Designing a minibinder against a bacterial aldehyde-activating protein

How does a small protein grip a surface where oily and charged groups lie side by side? This site on a bacterial aldehyde-activating protein is made of strands and loops that present hydrophobic side chains, a tyrosine, exposed backbone and several arginines. Covering the nonpolar parts releases water favorably, but each polar group stripped of water needs a new partner.

The target sequence is: METNLEGGCLCGAVRYSVSGPALHTGSCHCRTCRRASSAPELPFAQFATSAFAITRGYPARYRSSPEVVRTFCRTCGSPLTYQHNGKPDRLDIMTCSLDDPDRLPPAYRVWTSHKLSWAVIGDELPAYATTRPAV

The starting binder, a helical protein of 71 residues, is: GLSKAERRHVVRLLLSMSDEEIEAFAEDVENGERPIGYPPAYVKEMYKYALEMRKMETREEYEAYLRRVAQ

This is the structural model for those sequences.
């Protein structure tokens, strides 16, 4: 059934809620996600855009390519969302910005061909060298 | 327009923003960006109320305005 989860940035200036089931959960090893998070991978959870609501503050925007907008807290820098303009009805949240990120563990890994050599994967999740195949 | 409860919600969202955030919201709307995380009807009203901040000298004046809107 529907679950209402909450999250936000490190400093609390930006808060959000998500409702309904996550459509996809994963972790990305691509170079762009690593730079956006300053981390070896970036866990994400995708929702319908209509399921995502800002409840406090207003995040800053960064257009990282003609097709992609990322949001983050302008005060503390925490990355929060990712959206591709070809899929405006979908939105990714950064899983670790949730108050309880264990609620949405990744189900797969993408861009493992760009994984750092010292970032050891200790699970058996499906891992895709680039993107996940379309169904 | 918005119901009384929805108008109160819009005001609460704006009161939760800093002056810099309110101005950034207004600029994003003016540049044709769609602020993510708000119903379109909320965005229209929020923009209307955000523009009023540009006419005021202090944050306190603006907050008083917003509280009157919420009544």
């Amino acid at each position: 059934m529907e679950t209402n989860l909450e999250g936000g940035c490190l400093c609390g200036a930006v808060r959000y809620s998500v409702s309904g089931p996550a459509l996809h959960t994963g972790s990305c090893h691509c170079r762009t996600c690593r730079r956006a998070s300053s981390a070896p991978e970036l866990p994400f959870a995708q929702f319908a855009t209509s399921a995502f609501a800002i409840t406090r503050g207003y995040p800053a925007r960064y257009r990282s390519s003609p097709e992609v907008v990322r949001t983050f807290c302008r005060t503390c820098g925490s990355p929060l969302t990712y959206q591709h303009n070809g899929k405006p009805d979908r939105l990714d949240i950064m899983t670790c910005s949730l108050d309880d990120p264990d609620r949405l563990p990744p189900a797969y890994r993408v861009w493992t061909s760009h994984k750092l050599s010292w970032a050891v994967i200790g699970d058996e999740l499906p891992a895709y060298a680039t993107t996940r195949p379309a169904v | 327009g918005l119901s009384k409860a929805e108008r109160r919600h819009v005001v609460r969202l704006l009161l939760s923003m800093s002056d810099e955030e309110i101005e950034a919201f207004a600029e994003d709307v003016e540049n044709g960006e769609r602020p993510i995380g708000y119903p379109p009807a909320y965005v229209k009203e929020m923009y209307k109320y955000a523009l009023e901040m540009r006419k005021m000298e202090t944050r306190e004046e603006y907050e008083a305005y917003l509280r009157r809107v919420a009544q």

All structures and outcomes here are model predictions, and none comes from an experiment. Each trial makes one or two replacements in the parent sequence, meaning the best binder so far.

Is binding to the target enhanced by Asp28→Glu with Glu33→Lys? Result: no, predicted binding is diminished, and the pair is dropped. In the binder's second helix, Glu28 keeps the hydrogen bond to target Tyr58 and adds a salt bridge to target Arg61. In the following loop, however, Lys33 loses the salt bridges to target Arg61 and Arg63. A positive charge facing two arginines may be the cost, though neither replacement is tested alone.

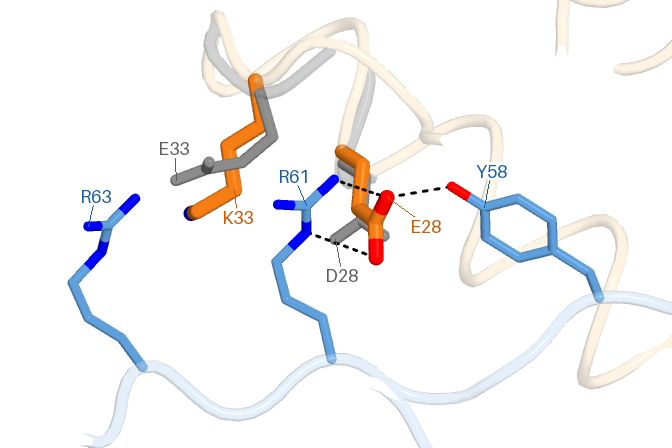
Asp28→Glu and Glu33→Lys near target Tyr58, Arg61 and Arg63, with old side chains gray, new ones orange and target residues blue. The close-ups each come from a single predicted structure, whose polar contacts are dashed; only those that persist from model to model count as bonds in the text.

Is Tyr38→Phe a gain-of-affinity replacement? Result: yes, predicted affinity improves, and Phe38 enters the parent sequence. This loop residue gives up its hydrogen bond to the backbone of target Gly57, while its ring still rests against target Ile54 and Tyr58. Perhaps that bond does not repay the cost of taking the hydroxyl out of water.

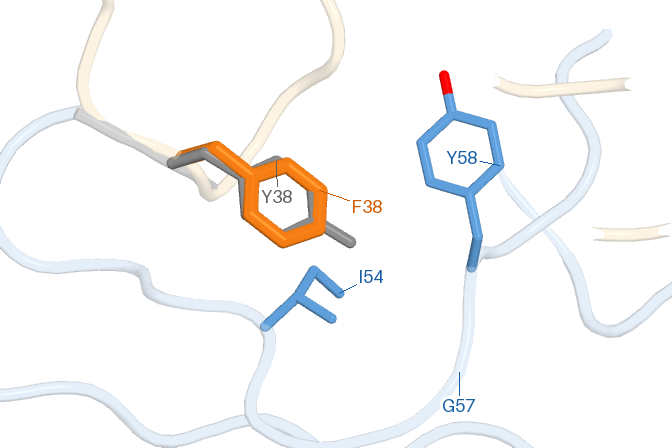
Tyr38→Phe beside target Ile54, Gly57 and Tyr58.

What happens to binding with Ala41→Ser and Tyr62→Lys? Result: it is predicted to go up, and both are carried forward. The positions lie in the binder's third and fourth helices, and neither holds a steady contact with the target before or after. The contacts do not explain this gain.

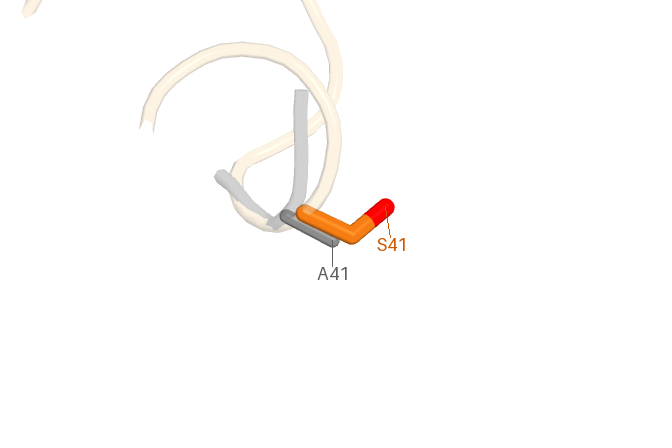
Ala41→Ser, with no target residue near enough to draw.

Do Met17→Ile and Ile36→Thr enhance binding? Result: no, modelled binding is greatly diminished, and the parent sequence stands. Binder loop residue 17 still touches target Gly57 and Tyr58. Loop residue 36 keeps target Phe52 but trades target Leu91 for Thr71 and a hydrogen bond to Arg61. Binder Glu21 and Ala24 also lose interactions with target Tyr58. A polar threonine may suit the hydrophobic patch poorly, or the branched Ile17 may disturb the neighboring helix.

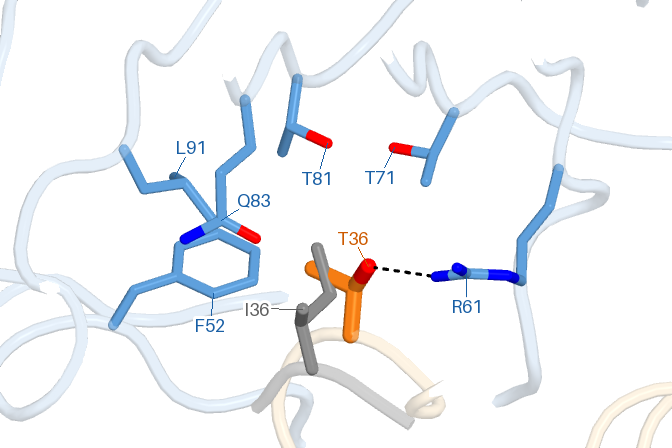
Ile36→Thr among target Phe52, Arg61, Thr71 and Leu91.

Does Leu13→Tyr bring a gain in affinity? Result: no, it sharply reduces computed affinity and is discarded. Leucine in the binder's first helix sits against target Thr55, whereas tyrosine loses that contact and only grazes target Ile54. The larger, rigid ring probably cannot fit where leucine does.

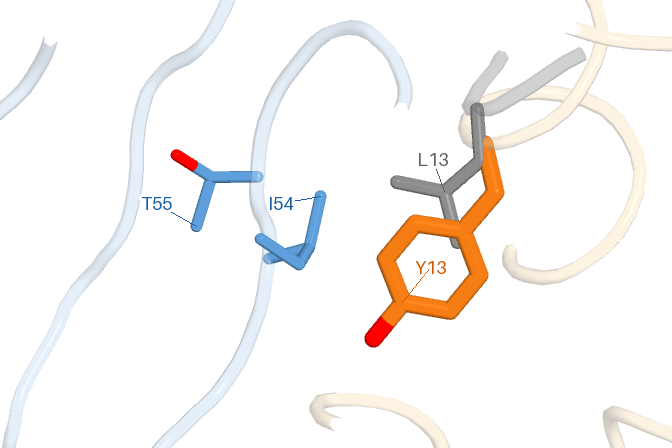
Leu13→Tyr near target Ile54 and Thr55.

What happens to binding in the Glu21→Met variant? Result: it is expected to stay put, so Glu21 remains. From the second helix, glutamate touches target Gly57, Tyr58 and Arg74 and hydrogen bonds to the Tyr58 backbone. Methionine loses that bond and Arg74, but keeps the other two contacts and reaches target Ala13. New nonpolar contact may offset the polar loss.

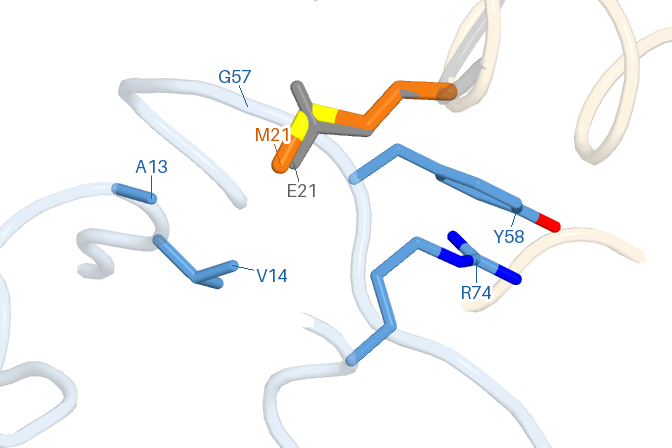
Glu21→Met with target Ala13, Gly57, Tyr58 and Arg74.

Is binding enhanced by Asp28→Val with Pro35→Val? Result: no, it is essentially unaltered in the prediction, and neither is kept. Val28 touches target Arg61 but leaves target Tyr58, which Val35 in the loop now only brushes. Binder Ala24 also leaves that tyrosine, while binder Arg34 gains target Pro88. The hydrogen bond from Asp28 seems dispensable in this combination.

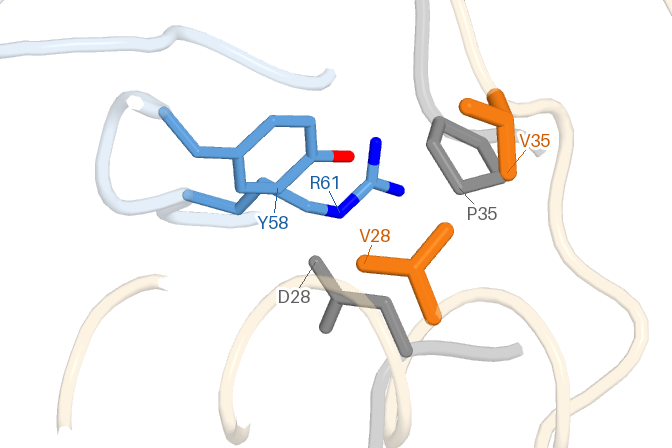
Asp28→Val and Pro35→Val beside target Tyr58 and Arg61.

Is Pro35→Phe a gain-of-affinity replacement? Result: no, predicted affinity is unchanged, and proline stays. Phenylalanine lies against target Tyr58 as proline does, and binder Ile36 picks up target Gln83. There appears to be room for a bigger ring here, but no evident reward for it.

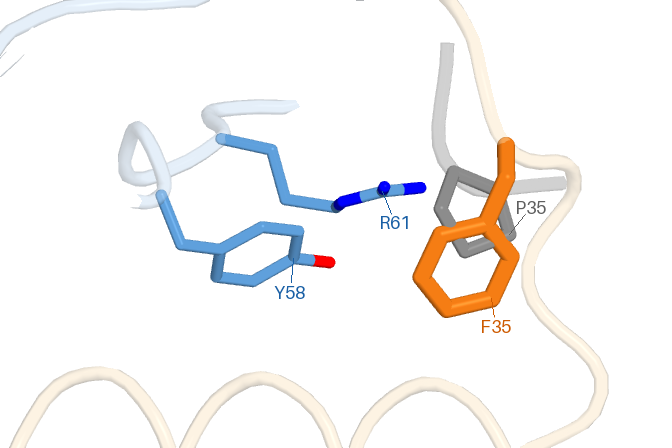
Pro35→Phe near target Tyr58 and Arg61.

What becomes of binding with Glu21→Val? Result: it is predicted to go down, and the replacement is set aside. Valine retains only the contact with target Tyr58, without the hydrogen bond. Binder Glu20 and Ala24 also lose their contacts with target Arg74 and Tyr58, respectively. Since methionine does without the same bond, valine's short reach or branched shape is the likelier problem.

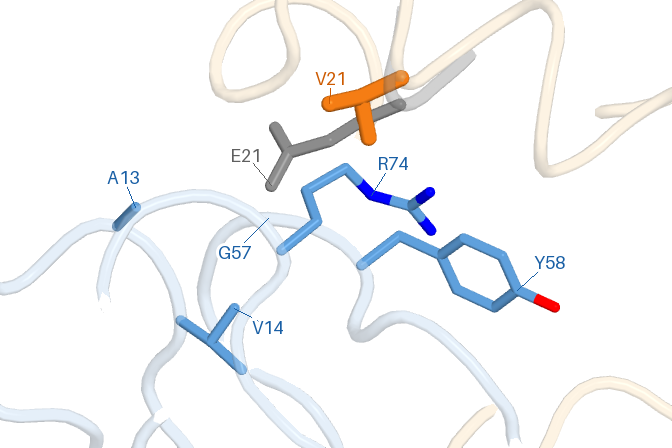
Glu21→Val with target Gly57, Tyr58 and Arg74.

Is binding enhanced by the Glu33→Leu variant? Result: no, computed binding is essentially unaltered, and Glu33 stays. Leucine still leans on target Arg61 but cannot form the salt bridges to it and to target Arg63. Those ion pairs apparently add little net benefit, which suggests that the earlier trial with Lys33 suffers from more than their loss.

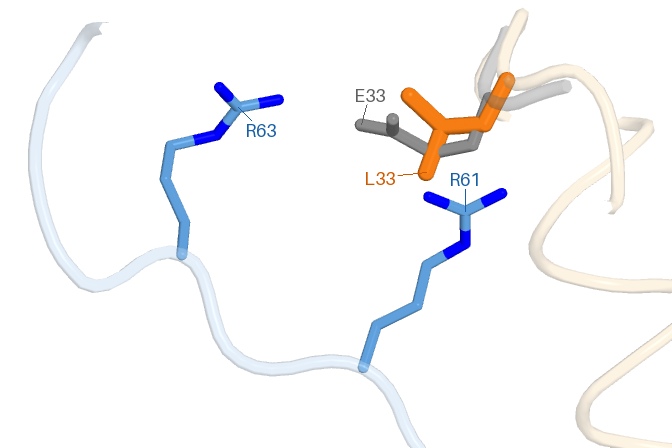
Glu33→Leu beside target Arg61 and Arg63.

Do Glu33→Ile and Arg34→Glu give a gain in affinity? Result: no, modelled affinity is unchanged, as is the parent sequence. Isoleucine, like leucine, keeps contact with target Arg61 without salt bridges. Binder Arg34 only skims target Arg61 and Pro88, and glutamate there finds no lasting partner, so there seems little to lose.

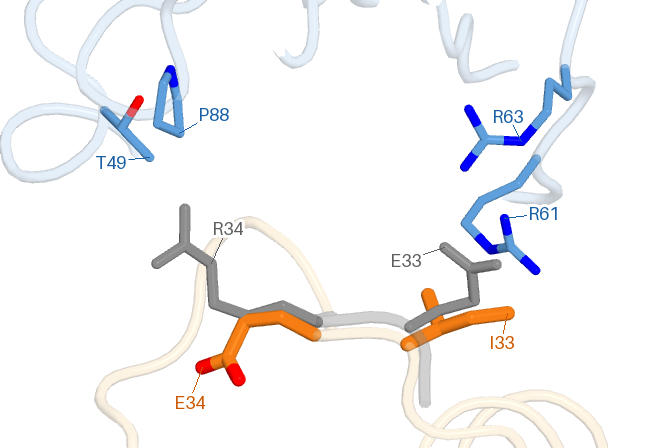
Glu33→Ile and Arg34→Glu near target Arg61, Arg63 and Pro88.

What happens to binding with Glu20→Thr? Result: it is predicted to hold level, and the replacement is not adopted. Glutamate in the second helix lies against target Arg74, which the shorter threonine hardly reaches. This contact appears to contribute little.

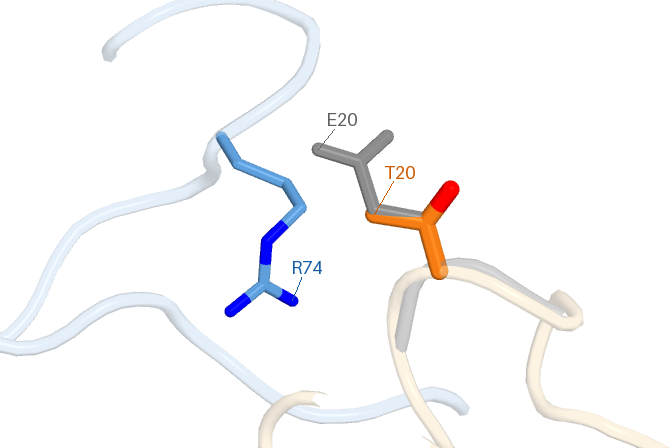
Glu20→Thr beside target Arg74.

Is binding enhanced by Pro35→Ala with Phe38→Asn? Result: no, predicted binding is greatly diminished, and both are dropped. Ala35 leaves target Tyr58. Asn38 exchanges the ring's packing against target Ile54 and Tyr58 for contact with target Ala53 and hydrogen bonds to the target backbone at Ser50, Phe52 and Ile54. The whole binder shifts, its Leu13 leaving target Thr55 and its Ser16 leaving target Arg56 and Gly57. The added hydrogen bonds seem a poor substitute for the lost nonpolar fit.

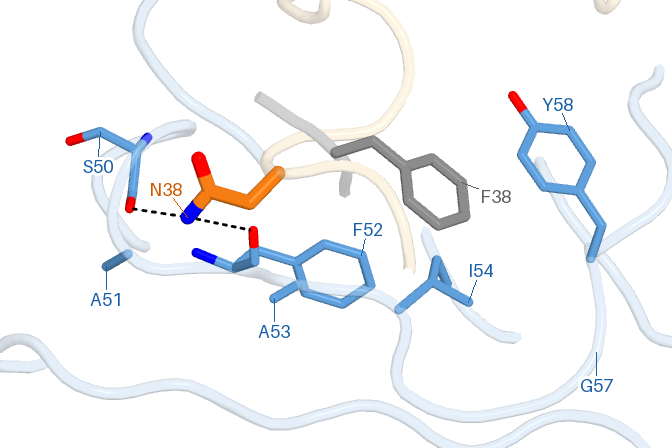
Phe38→Asn among target Ser50, Phe52, Ala53, Ile54 and Tyr58.

Are Glu21→Asp and Phe38→Glu a gain-of-affinity pair? Result: no, they reduce computed affinity severely and are not kept. Asp21 preserves the hydrogen bond to target Tyr58 and forms a salt bridge with target Arg74. Glu38, however, leaves Tyr58 and scarcely meets target Ile54. Binder Gly37 loses its backbone hydrogen bond to that isoleucine, and binder Ile36 loses target Leu91. Suspicion falls on the charge at 38, although the trial does not isolate it.

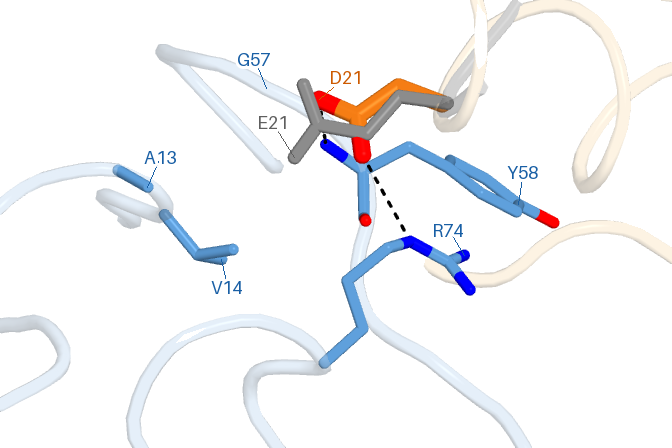
Glu21→Asp with target Gly57, Tyr58 and Arg74.

What happens to binding with Arg34→Leu and Pro35→Ile? Result: it is expected to go up, and both join the parent sequence. Where arginine makes only glancing contacts, Leu34 settles against target Pro88 and hydrogen bonds through its backbone to target Arg61. Ile35 touches target Tyr58 less than proline does and just brushes Arg61. The pair may seat the loop better, but the credit cannot be divided.

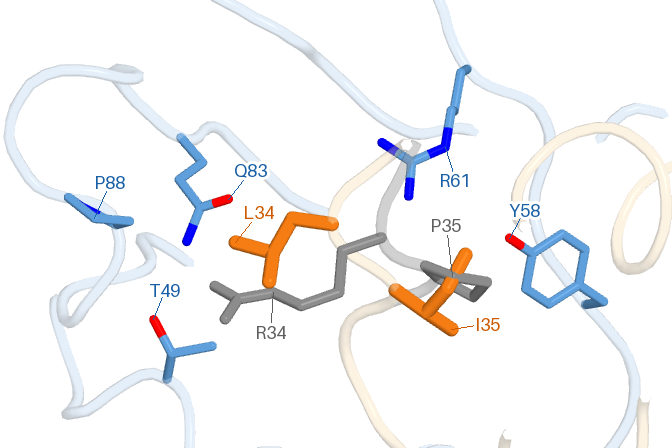
Arg34→Leu and Pro35→Ile near target Tyr58, Arg61 and Pro88.

Do Ser16→Thr and Leu34→Thr enhance binding? Result: no, predicted binding is essentially unaltered, and the parent sequence stands. In the first helix, Thr16 reproduces serine's contact with target Arg56 and its hydrogen bond to the backbone of target Gly57. Thr34 gives up target Arg61 and Pro88 for a faint touch on Gln83, which cautions against treating the contacts of Leu34 as essential.

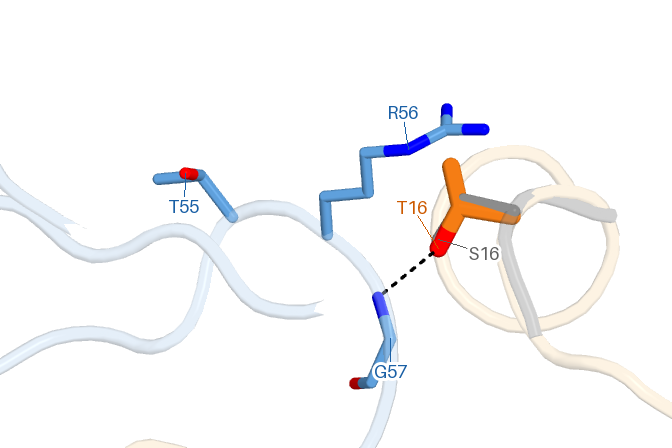
Ser16→Thr beside target Thr55, Arg56 and Gly57.

Is there a gain in affinity from Asp28→Trp with Leu34→Trp? Result: no, modelled affinity falls steeply, and neither is retained. Trp28 covers target Tyr58, Ala60 and Arg61 but forfeits aspartate's hydrogen bond and salt bridge. Trp34 keeps target Pro88 without the backbone bond to Arg61. Binder Glu20 and Glu21 lose target Arg74, and binder Ala24 loses target Tyr58, suggesting that the added bulk displaces the second helix.

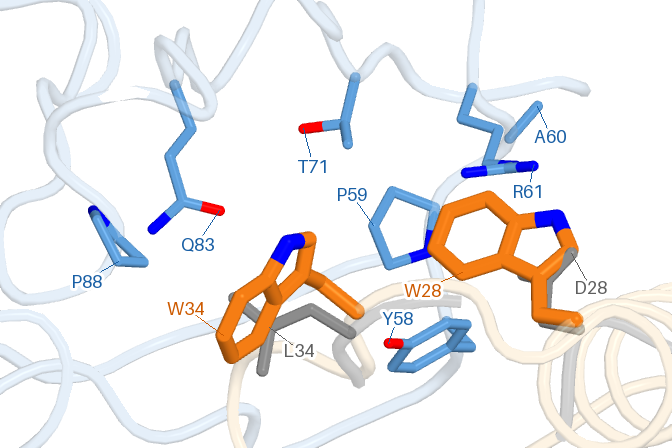
Asp28→Trp and Leu34→Trp among target Tyr58, Ala60, Arg61 and Pro88.

How does binding respond to Phe25→Val with Gly37→Ile? Result: it is predicted to go far down, and the pair is discarded. Val25 in the second helix still meets target Tyr58. Ile37 touches target Phe52, Ile54, Tyr58 and Pro59, but loses glycine's backbone hydrogen bond to Ile54. Binder Glu33 and Leu34 also lose their polar links to target Arg63 and Arg61. A side chain at 37 may block the loop's close approach, though the missing ring at 25 could also matter.

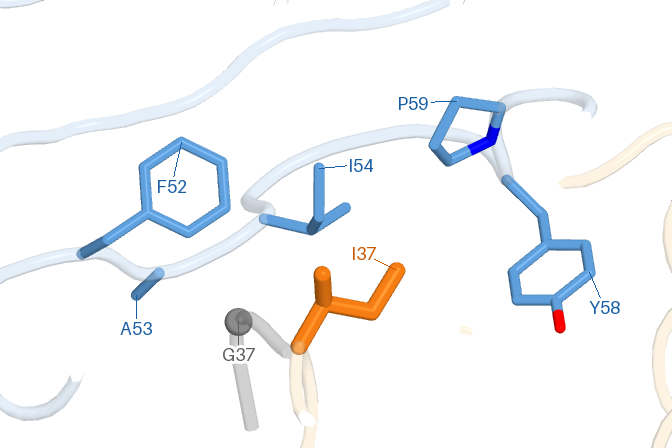
Gly37→Ile among target Phe52, Ile54, Tyr58 and Pro59.

Is binding enhanced by Glu20→Ser with Glu21→Thr? Result: no, computed binding is diminished, and both glutamates stay. Ser20 loses target Arg74. Thr21 touches target Tyr58 and Arg74 but loses target Gly57 and the backbone hydrogen bond, while binder Ala24 and Ile36 each shed a contact. Since shortening residue 20 alone is tolerated, the likelier cause is threonine at 21, short and branched like valine.

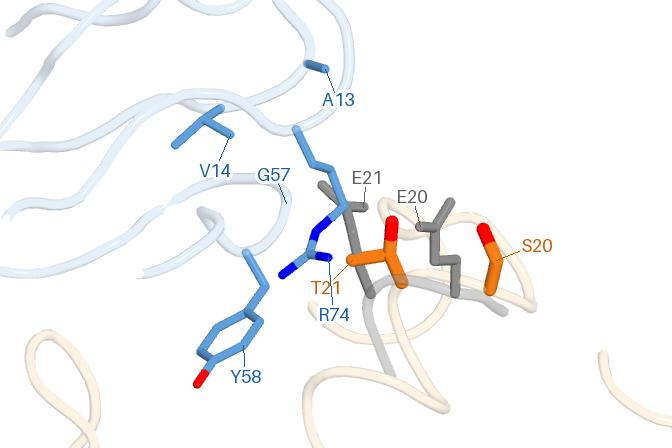
Glu20→Ser and Glu21→Thr near target Gly57, Tyr58 and Arg74.

The best design carries Arg34→Leu, Pro35→Ile, Tyr38→Phe, Ala41→Ser and Tyr62→Lys. It is predicted to bind far better than the start, and its interface is modelled with confidence.

Its sequence is: GLSKAERRHVVRLLLSMSDEEIEAFAEDVENGELIIGFPPSYVKEMYKYALEMRKMETREEKEAYLRRVAQ

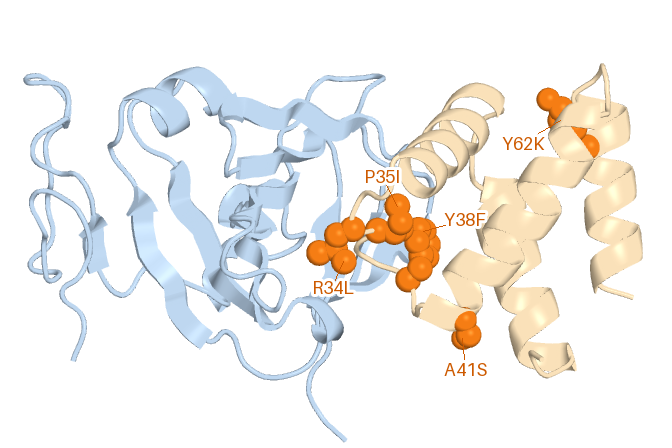
The final complex, with the target pale blue, the binder pale orange and side chains that differ from the start as orange spheres.

What, then, does this target want? The predictions favor a binder loop that lays nonpolar side chains against the site: Ile36 on target Phe52, Thr81 and Leu91, and Phe38 on target Ile54 and Tyr58, with binder Gly37 between them bonding backbone to backbone. They also favor binder Leu34 and Ile35 as a pair, and Ser41 with Lys62 for reasons the interface does not reveal.

Elsewhere on the binder, they favor leucine over tyrosine at 13, against target Thr55, and a long side chain at 21, glutamate or methionine, that reaches target Gly57 and Tyr58. Binder Met17, Ala24, Phe25 and Asp28 complete the enclosure of that tyrosine, while the negative charges at 20 and 33 each appear optional.

The predictions disfavor short, branched residues at 21. On the less certain evidence of paired replacements, they also disfavor threonine at 36, a bulky residue at 37, asparagine or glutamate at 38, lysine at 33, and tryptophans at both 28 and 34.